Designing a minibinder against an ASCH domain-containing protein

The target was an ASCH domain-containing protein from Arcanobacterium: MENKLEAFWIHAINAARLDPDTAFSGQKELTALCPVAFAGGDTEAEADAFLEAVVSGKKKVFCSYIPSYEMEGVPYPERGDMAILCDGRGNPRALLVTECSEKIPFQEITEEIARAAGEESLASWQEKYRKIFSAECGQQGREFSEKDSVLIEHIKAIYVA

The starting binder was a 63-residue miniprotein: MKILYVYFLGQDFVFKISSEDFKNLKDLKEEMKKEIKKRLKNEEDVNRVMYRLKRFLIKLIRF

Backbone model:
């Protein structure tokens, strides 16, 4: 019985013209390289909406909190990193790649970036992410600062099923 | 509830993560590691999966 995440990954590799020769000698390593898959939002309807926003291009960036990466001692997302986006029923639907990333202080985020993140306005983006990042800081025993950097990850769906 | 799916070396892992679980990332990571260790016996393999999950958890909080 074929695993649907593995099957999606193999189809995505072939369809997105990822070089199979680079991964060919590492057949077992290729399946070990299957990206983490996730559903956006907290409900089936929200996951479907998140998927549509990404696939349609309404949501072109992901935003995360730079101090959290530093605290965990893990590398920032960078060009070439991948993830699989699922629909509300857990079916893999899109292979996402990070095209590039940039660090921007929270207070310097622009209206353009806020809209690229799928928010209606800079004010909406600020309200949402101030809440999210402040909660992360609380868990870490830190205070949120408007001067802290946000990682802006520019993403693209390179294969959609 | 946020959902993560991991496929590694023929093993499926599904993690359903509530907003409450995100309030203690240390405990969440330990619980995820426990689940992974039930099926992956090689410590290096466990570490490889955990490395990818740790990086992703930072991103997932805001989805």
């Amino acid at each position: 019985m074929e695993n649907k995440l593995e099957a999606f990954w193999i189809h995505a590799i072939n369809a997105a013209r990822l070089d199979p020769d680079t991964a060919f000698s590492g057949q077992k390593e290729l399946t070990a390289l299957c990206p983490v898959a996730f559903a956006g939002g907290d409900t089936e309807a929200e996951a479907d909406a998140f998927l549509e926003a990404v696939v349609s291009g309404k949501k072109k960036v992901f935003c995360s909190y730079i101090p959290s990466y530093e605290m965990e001692g893990v590398p920032y997302p960078e060009r070439g990193d991948m993830a699989i986006l699922c629909d509300g029923r857990g079916n893999p639907r899109a292979l996402l790649v990070t095209e590039c990333s940039e660090k921007i202080p929270f207070q310097e985020i622009t209206e353009e970036i806020a809209r690229a993140a799928g928010e209606e306005s800079l004010a909406s983006w600020q309200e949402k992410y101030r809440k999210i990042f402040s909660a992360e800081c609380g868990q870490q025993g830190r205070e949120f600062s408007e001067k802290d950097s946000v990682l802006i990850e520019h993403i693209k769906a390179i294969y959609v099923a | 509830m946020k959902i993560l799916y991991v496929y590694f070396l023929g093993q499926d892992f599904v993690f359903k993560i509530s907003s409450e679980d995100f309030k203690n990332l240390k405990d969440l990571k330990e619980e995820m590691k426990k689940e992974i260790k039930k099926r992956l016996k090689n410590e290096e393999d466990v570490n490889r999966v955990m490395y990818r999950l740790k990086r992703f958890l930072i991103k997932l909080i805001r989805f």

All structures and changes in binding described here were predicted by computation, and none was observed experimentally.

The first design made the edit Phe56Asp in the binder's third helix, where the phenylalanine lay against target Val36, Phe38 and Ala83. The model estimated that this diminished binding relative to the starting design, which remained the running best. The aspartate reached only Val36 of that patch. A short, charged side chain was probably a poor substitute for a ring on such a nonpolar surface.

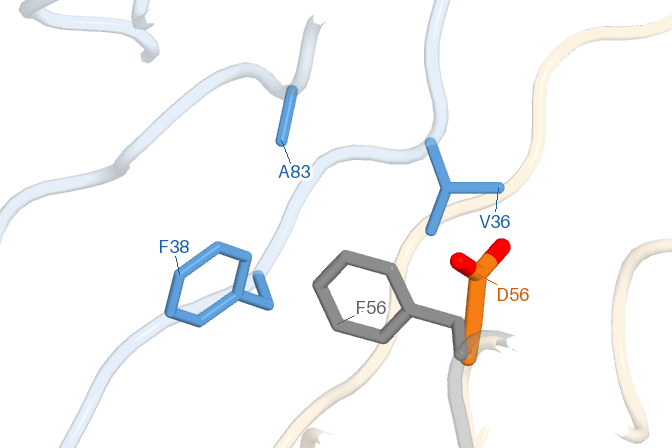
Phe56Asp beside target Val36, Phe38 and Ala83, with the old side chain in gray, the new one in orange and target residues in blue. The close-ups each come from a single predicted structure, whose polar contacts are dashed; the text counts only contacts that most of the models share.

Asp12Glu lengthened a residue in the binder's second strand that hydrogen-bonded to target Asn3. It rendered the binder neither more nor less potent in the prediction and was not kept. Glutamate made the same bond, so the extra reach apparently added little.

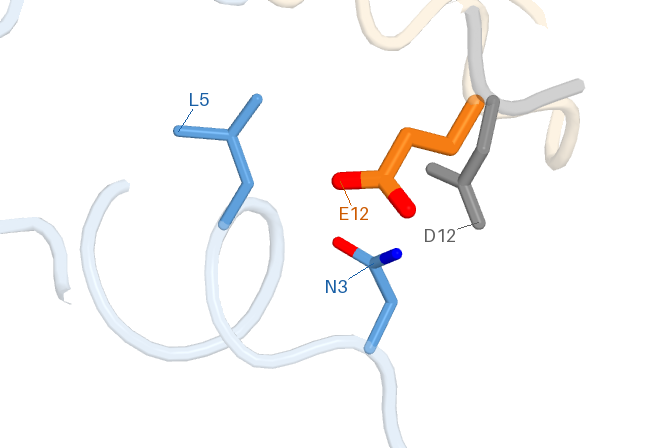
Asp12Glu with target Asn3 and Leu5.

Phe63Tyr altered the binder's C-terminal residue, which nestled against target Phe38, Phe50 and Phe62. The computed outcome for target engagement was essentially no change, and the running best stood. Tyrosine met the same aromatic cluster, which seemed to accommodate the hydroxyl without rewarding it.

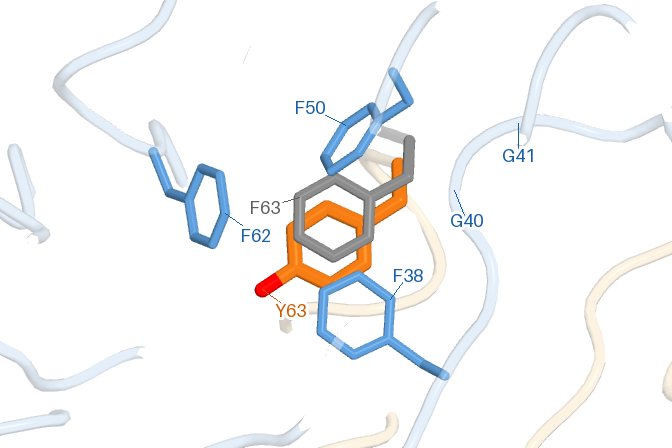
Phe63Tyr with target Phe38, Phe50 and Phe62.

Met1Tyr changed the other end of the binder, where the methionine's backbone hydrogen-bonded to target Asp42. With this edit, predicted binding stayed put, and methionine was retained. The bond between the two backbones survived, as might be expected of a contact that needs no particular side chain.

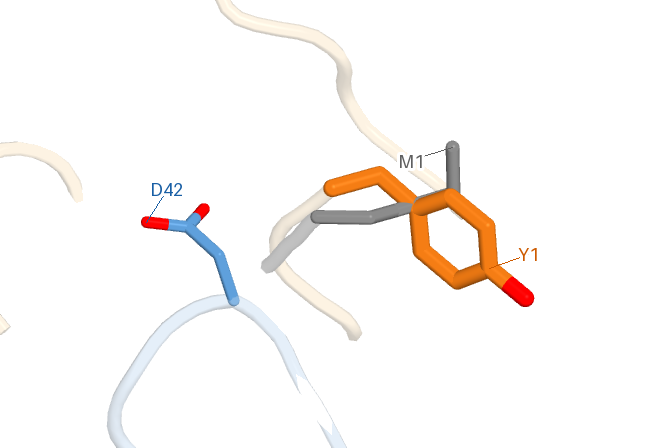
Met1Tyr with target Asp42.

The next design carried Lys23Arg/Leu60Gly. Lys23, in the binder's first helix, grazed target Gln139, while Leu60, in the third, grazed target Phe38. The model estimated that the pair weakened binding, and both edits were dropped. Arginine remained at the fringe of the interface, and glycine made no lasting contact. Glycine can destabilize a helix, but this design alone could not assign the blame.

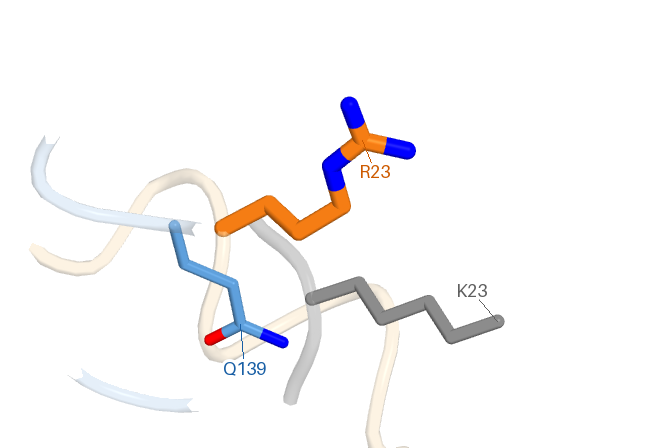
Lys23Arg with target Gln139.

Arg52Pro replaced a third-helix arginine that hydrogen-bonded to the backbone of target Ala32 and Cys34. It left the binder's predicted potency about the same and was not adopted. Proline lost those bonds and only brushed target Val36, while binder Phe8 gained contact with target Leu33. The arginine's bonds thus appeared dispensable, although such tolerance of proline in a helix was surprising.

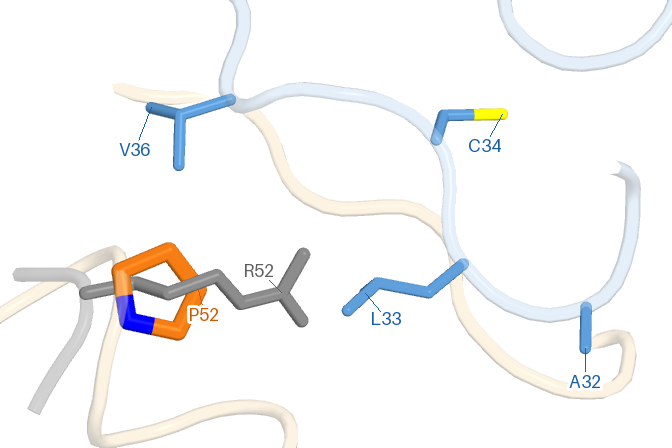
Arg52Pro with target Ala32, Cys34 and Val36.

Arg52Phe exchanged the same backbone-bonding arginine for an aromatic ring. The modelled outcome for engagement was a loss, so arginine stayed. Phenylalanine settled against target Leu30 and Val36. Since proline had also given up the hydrogen bonds, the likelier problem was fitting a bulky, rigid ring here.

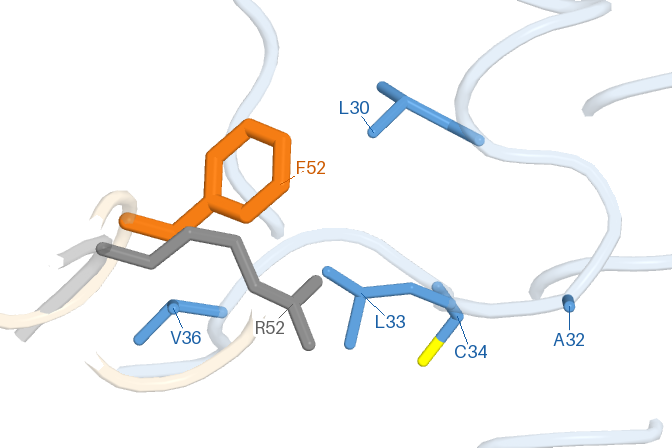
Arg52Phe with target Leu30, Ala32, Cys34 and Val36.

Phe8Trp enlarged a residue in the binder's first strand that rested on target Ala32. Predicted binding went down, and the edit was discarded. Tryptophan made only glancing contact with that alanine, suggesting that the larger ring could not sit as phenylalanine had.

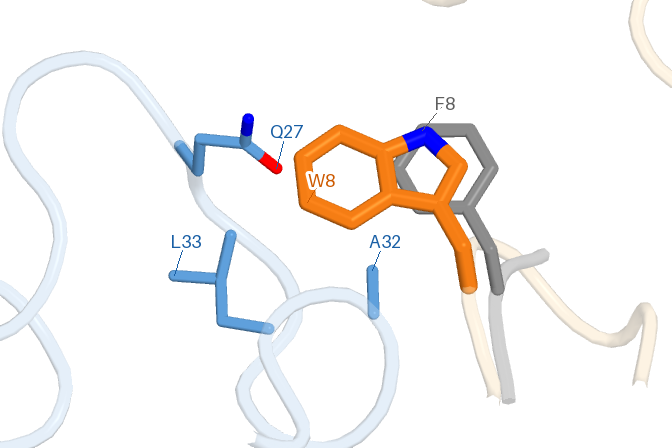
Phe8Trp with target Gln27, Ala32 and Leu33.

Arg52Lys/Phe63Ile changed both the arginine bonded to the backbone of target Ala32 and Cys34 and the ring in the target's aromatic cluster. The model estimated no real change in binding, and the running best held. Lysine preserved the hydrogen bonds and also leaned on target Val36. Isoleucine kept target Phe38 and Phe50 but lost Phe62. Unless the edits offset each other, a nonaromatic hydrophobic residue could serve at the binder's C terminus.

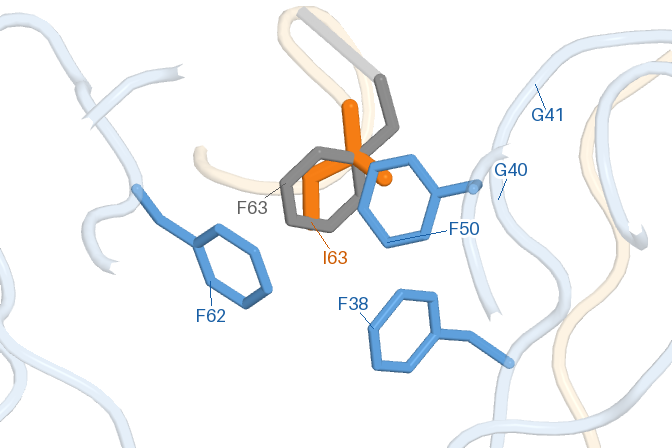
Phe63Ile with target Phe38, Phe50 and Phe62.

Lys23Arg was then made alone, at the lysine that skimmed target Gln139. It made the binder neither more nor less potent by prediction and was set aside. Arginine's contact was equally faint. This pointed to Leu60Gly as the likely cause of the earlier paired loss, perhaps through loosening of the third helix.

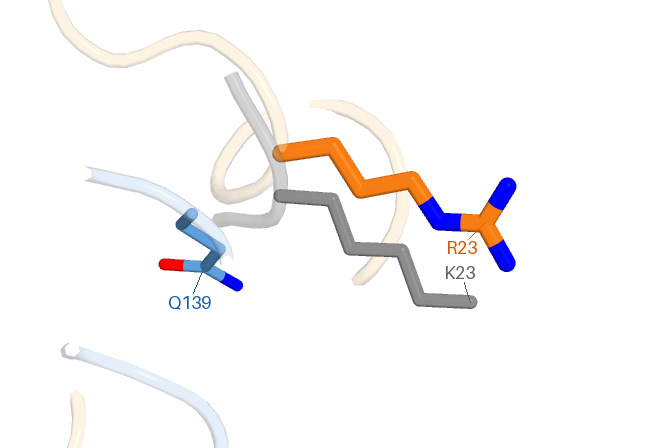
Lys23Arg with target Gln139.

Phe56His/Ile58Leu changed two residues of that helix. Phe56 covered target Val36, Phe38 and Ala83, and Ile58 lay against target Ser68, Tyr69 and Glu72. The computed result was a loss of engagement, and neither edit was kept. Leucine retained isoleucine's partners, whereas histidine, like aspartate before it, held only target Val36. The more polar ring was the natural suspect, though it was not tested alone.

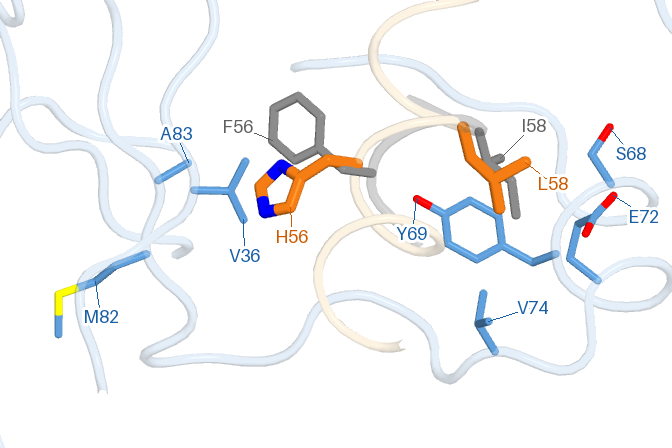
Phe56His/Ile58Leu with target Val36, Ser68, Tyr69, Glu72 and Ala83.

Phe22Leu/Lys29Leu involved the binder's first and second helices. The backbone of Phe22 hydrogen-bonded to target Gln139, and Lys29 formed a salt bridge with target Glu72. Predicted binding stayed level, leaving the running best in place. Neither leucine touched the target consistently, while binder Lys23 moved against target Gln139. The lost contacts were probably minor or were compensated elsewhere.

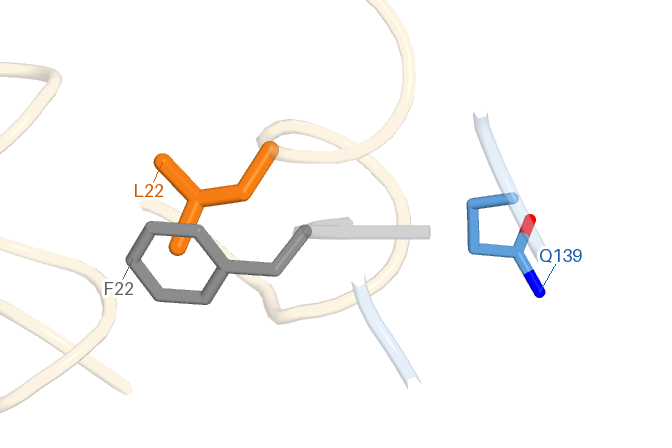
Phe22Leu with target Gln139.

Lys29Asp/Arg62Lys reversed the charge facing target Glu72 and shortened a third-helix arginine. That arginine hydrogen-bonded to the backbone of target Cys63 and lay against target Ser64, Tyr129 and Ile132. The model estimated that binding was about unchanged, and the pair was not retained. Aspartate had no stable partner, again suggesting that the original salt bridge mattered little. The new lysine touched target Ser64, Ile132 and Phe133 and paired with target Glu136, possibly an even trade.

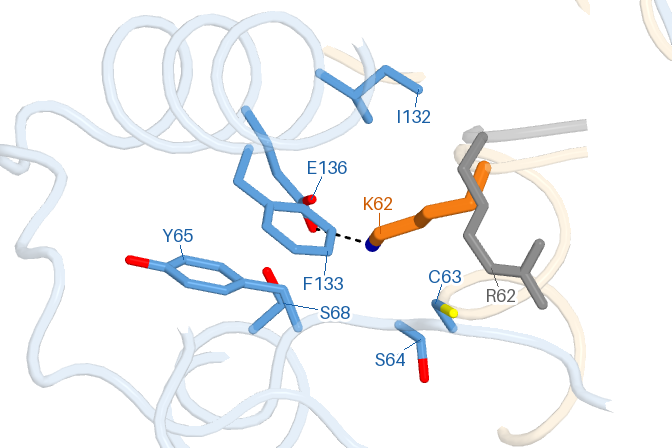
Arg62Lys with target Cys63, Ser64, Ile132, Phe133 and Glu136.

Met1Gly/Leu9Lys removed the N-terminal side chain, whose backbone bonded to target Asp42, and replaced a loop leucine in light contact with target Lys28 and Ala32. The pair rendered the binder more potent in the prediction, and this design became the running best. Glycine kept the bond between backbones, and lysine lay more firmly against target Ala32. Replacing a poorly buried leucine with a polar residue may have helped, but the contacts explained little and neither edit could be credited separately.

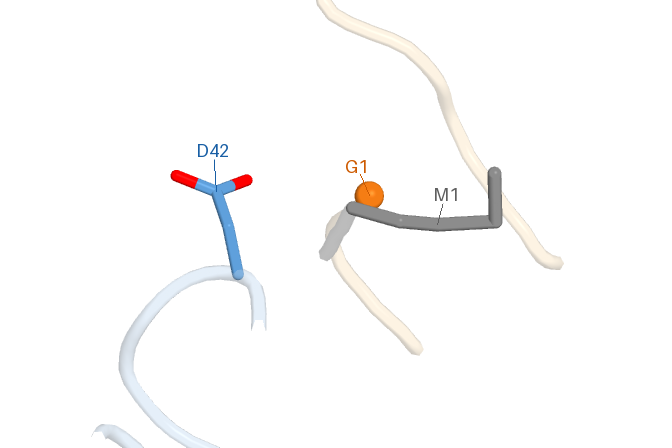
Met1Gly with target Asp42.

On this new background came Tyr5Gln/Phe22Ile. Tyr5, in the binder's first strand, paired its backbone with target Ala37 and laid its ring against target Ala37, Cys86 and Gly90. Phe22 had its backbone bond to target Gln139. The predicted outcome for engagement was a loss, so the pair was dropped. Both backbone bonds persisted, but glutamine left the ring's patch and touched target Leu5. Lost aromatic packing was a plausible cause, although isoleucine could have contributed.

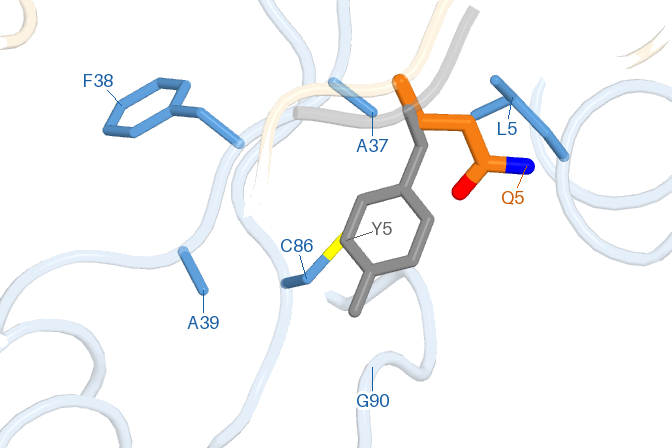
Tyr5Gln with target Leu5, Ala37, Cys86 and Gly90.

Phe8Leu replaced the first-strand ring, which in the running best only brushed target Ala32. Predicted binding fell sharply, and phenylalanine was kept. Leucine contacted target Leu30 instead, while binder Tyr5 lost target Gly90 and binder Arg52 lost its bond to target Ala32. The ring's faint direct contact could hardly explain so large a loss. Given that tryptophan had also fared worse, phenylalanine's shape may have helped position the neighboring binder residues.

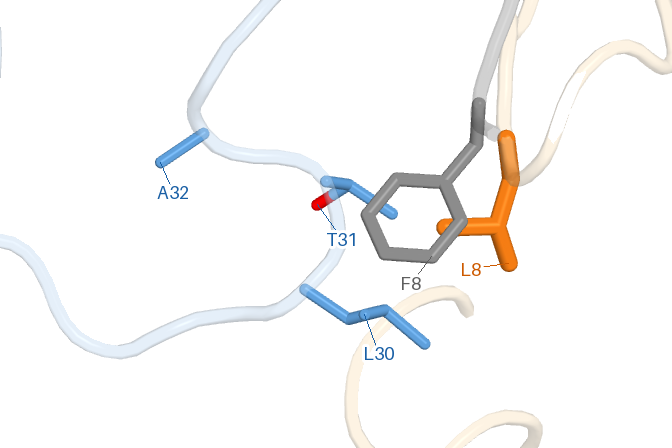
Phe8Leu with target Leu30, Thr31 and Ala32.

Arg62His returned to the third-helix arginine, which now lay against target Ser64, Tyr129 and Phe133 and formed a salt bridge with target Glu136. The model estimated that the edit boosted binding, and it joined the running best. Histidine fitted against target Cys63, Ser64, Ile132 and Phe133 and hydrogen-bonded to Glu136. Next door, binder Phe63 gained a backbone hydrogen bond with target Gly41. A compact polar ring seemed to suit this partly hydrophobic site better than a long, charged chain, perhaps also letting the C terminus settle.

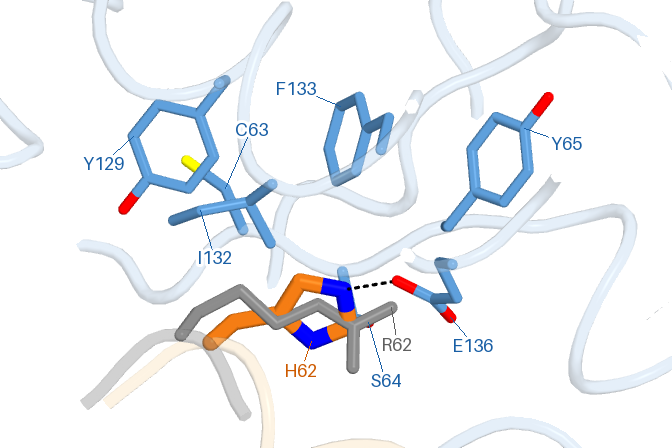
Arg62His with target Cys63, Ser64, Ile132, Phe133 and Glu136.

Lys2Arg changed a first-strand lysine that lay against target Asp42 and formed a salt bridge with it. The edit rendered the binder less potent by prediction and was not kept. Arginine preserved both interactions, but binder Ile61 lost target Glu136 and binder Phe63 lost its bond to target Gly41. The larger charged group may have disturbed the seating of the binder's C terminus.

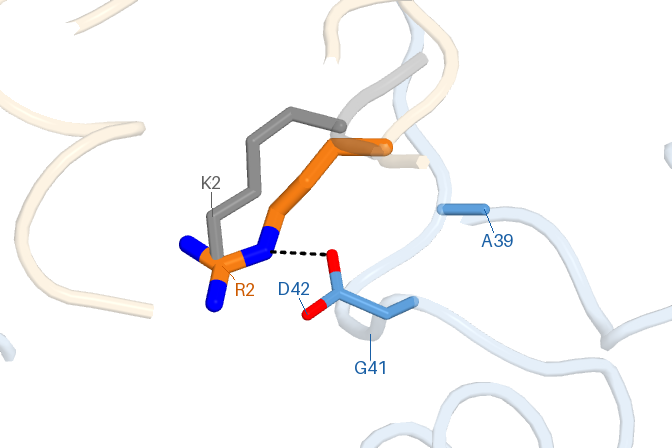
Lys2Arg with target Ala39, Gly41 and Asp42.

The best design overall carried Met1Gly/Leu9Lys/Arg62His. It was predicted to bind far better than the starting design, with a confidently modelled interface.

Its sequence was: GKILYVYFKGQDFVFKISSEDFKNLKDLKEEMKKEIKKRLKNEEDVNRVMYRLKRFLIKLIHF

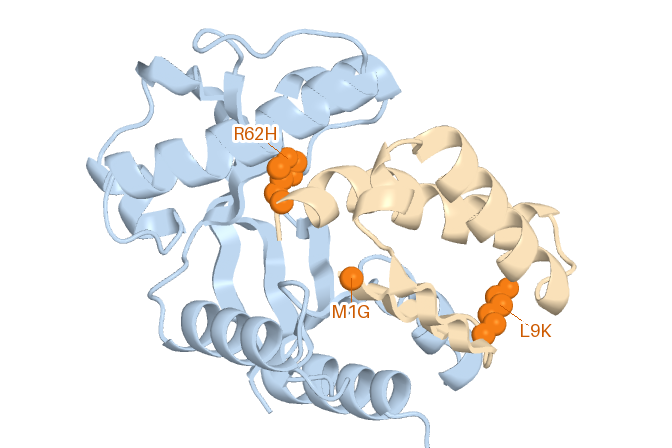
The final complex, with the target in pale blue, the binder in pale orange and side chains that differ from the start as orange spheres.

Taken together, the predictions favored a binder that gripped this target with its first strand and third helix. The strand paired its backbone with target Ala37 and Ala39, and the preferred binder side chains were lysine at position 2 facing target Asp42, phenylalanine at 8 near target Ala32 and, less certainly, tyrosine at 5 over target Cys86. Glycine at 1 and lysine at 9 were favored as a pair.

In the helix, the predictions favored phenylalanine at binder position 56 over target Val36, Phe38 and Ala83, histidine at 62 between target Ser64, Phe133 and Glu136, and a hydrophobic residue at the terminal position 63 against the target's aromatic cluster. Binder Arg55 and Lys59 formed salt bridges with target Asp81 and Glu153, but their importance was untested. Binder positions 12, 23 and 29 tolerated the replacements tried. The changes to avoid, by prediction, were polar residues at 56, leucine or tryptophan at 8, phenylalanine at 52, arginine at 2 and probably glycine at 60.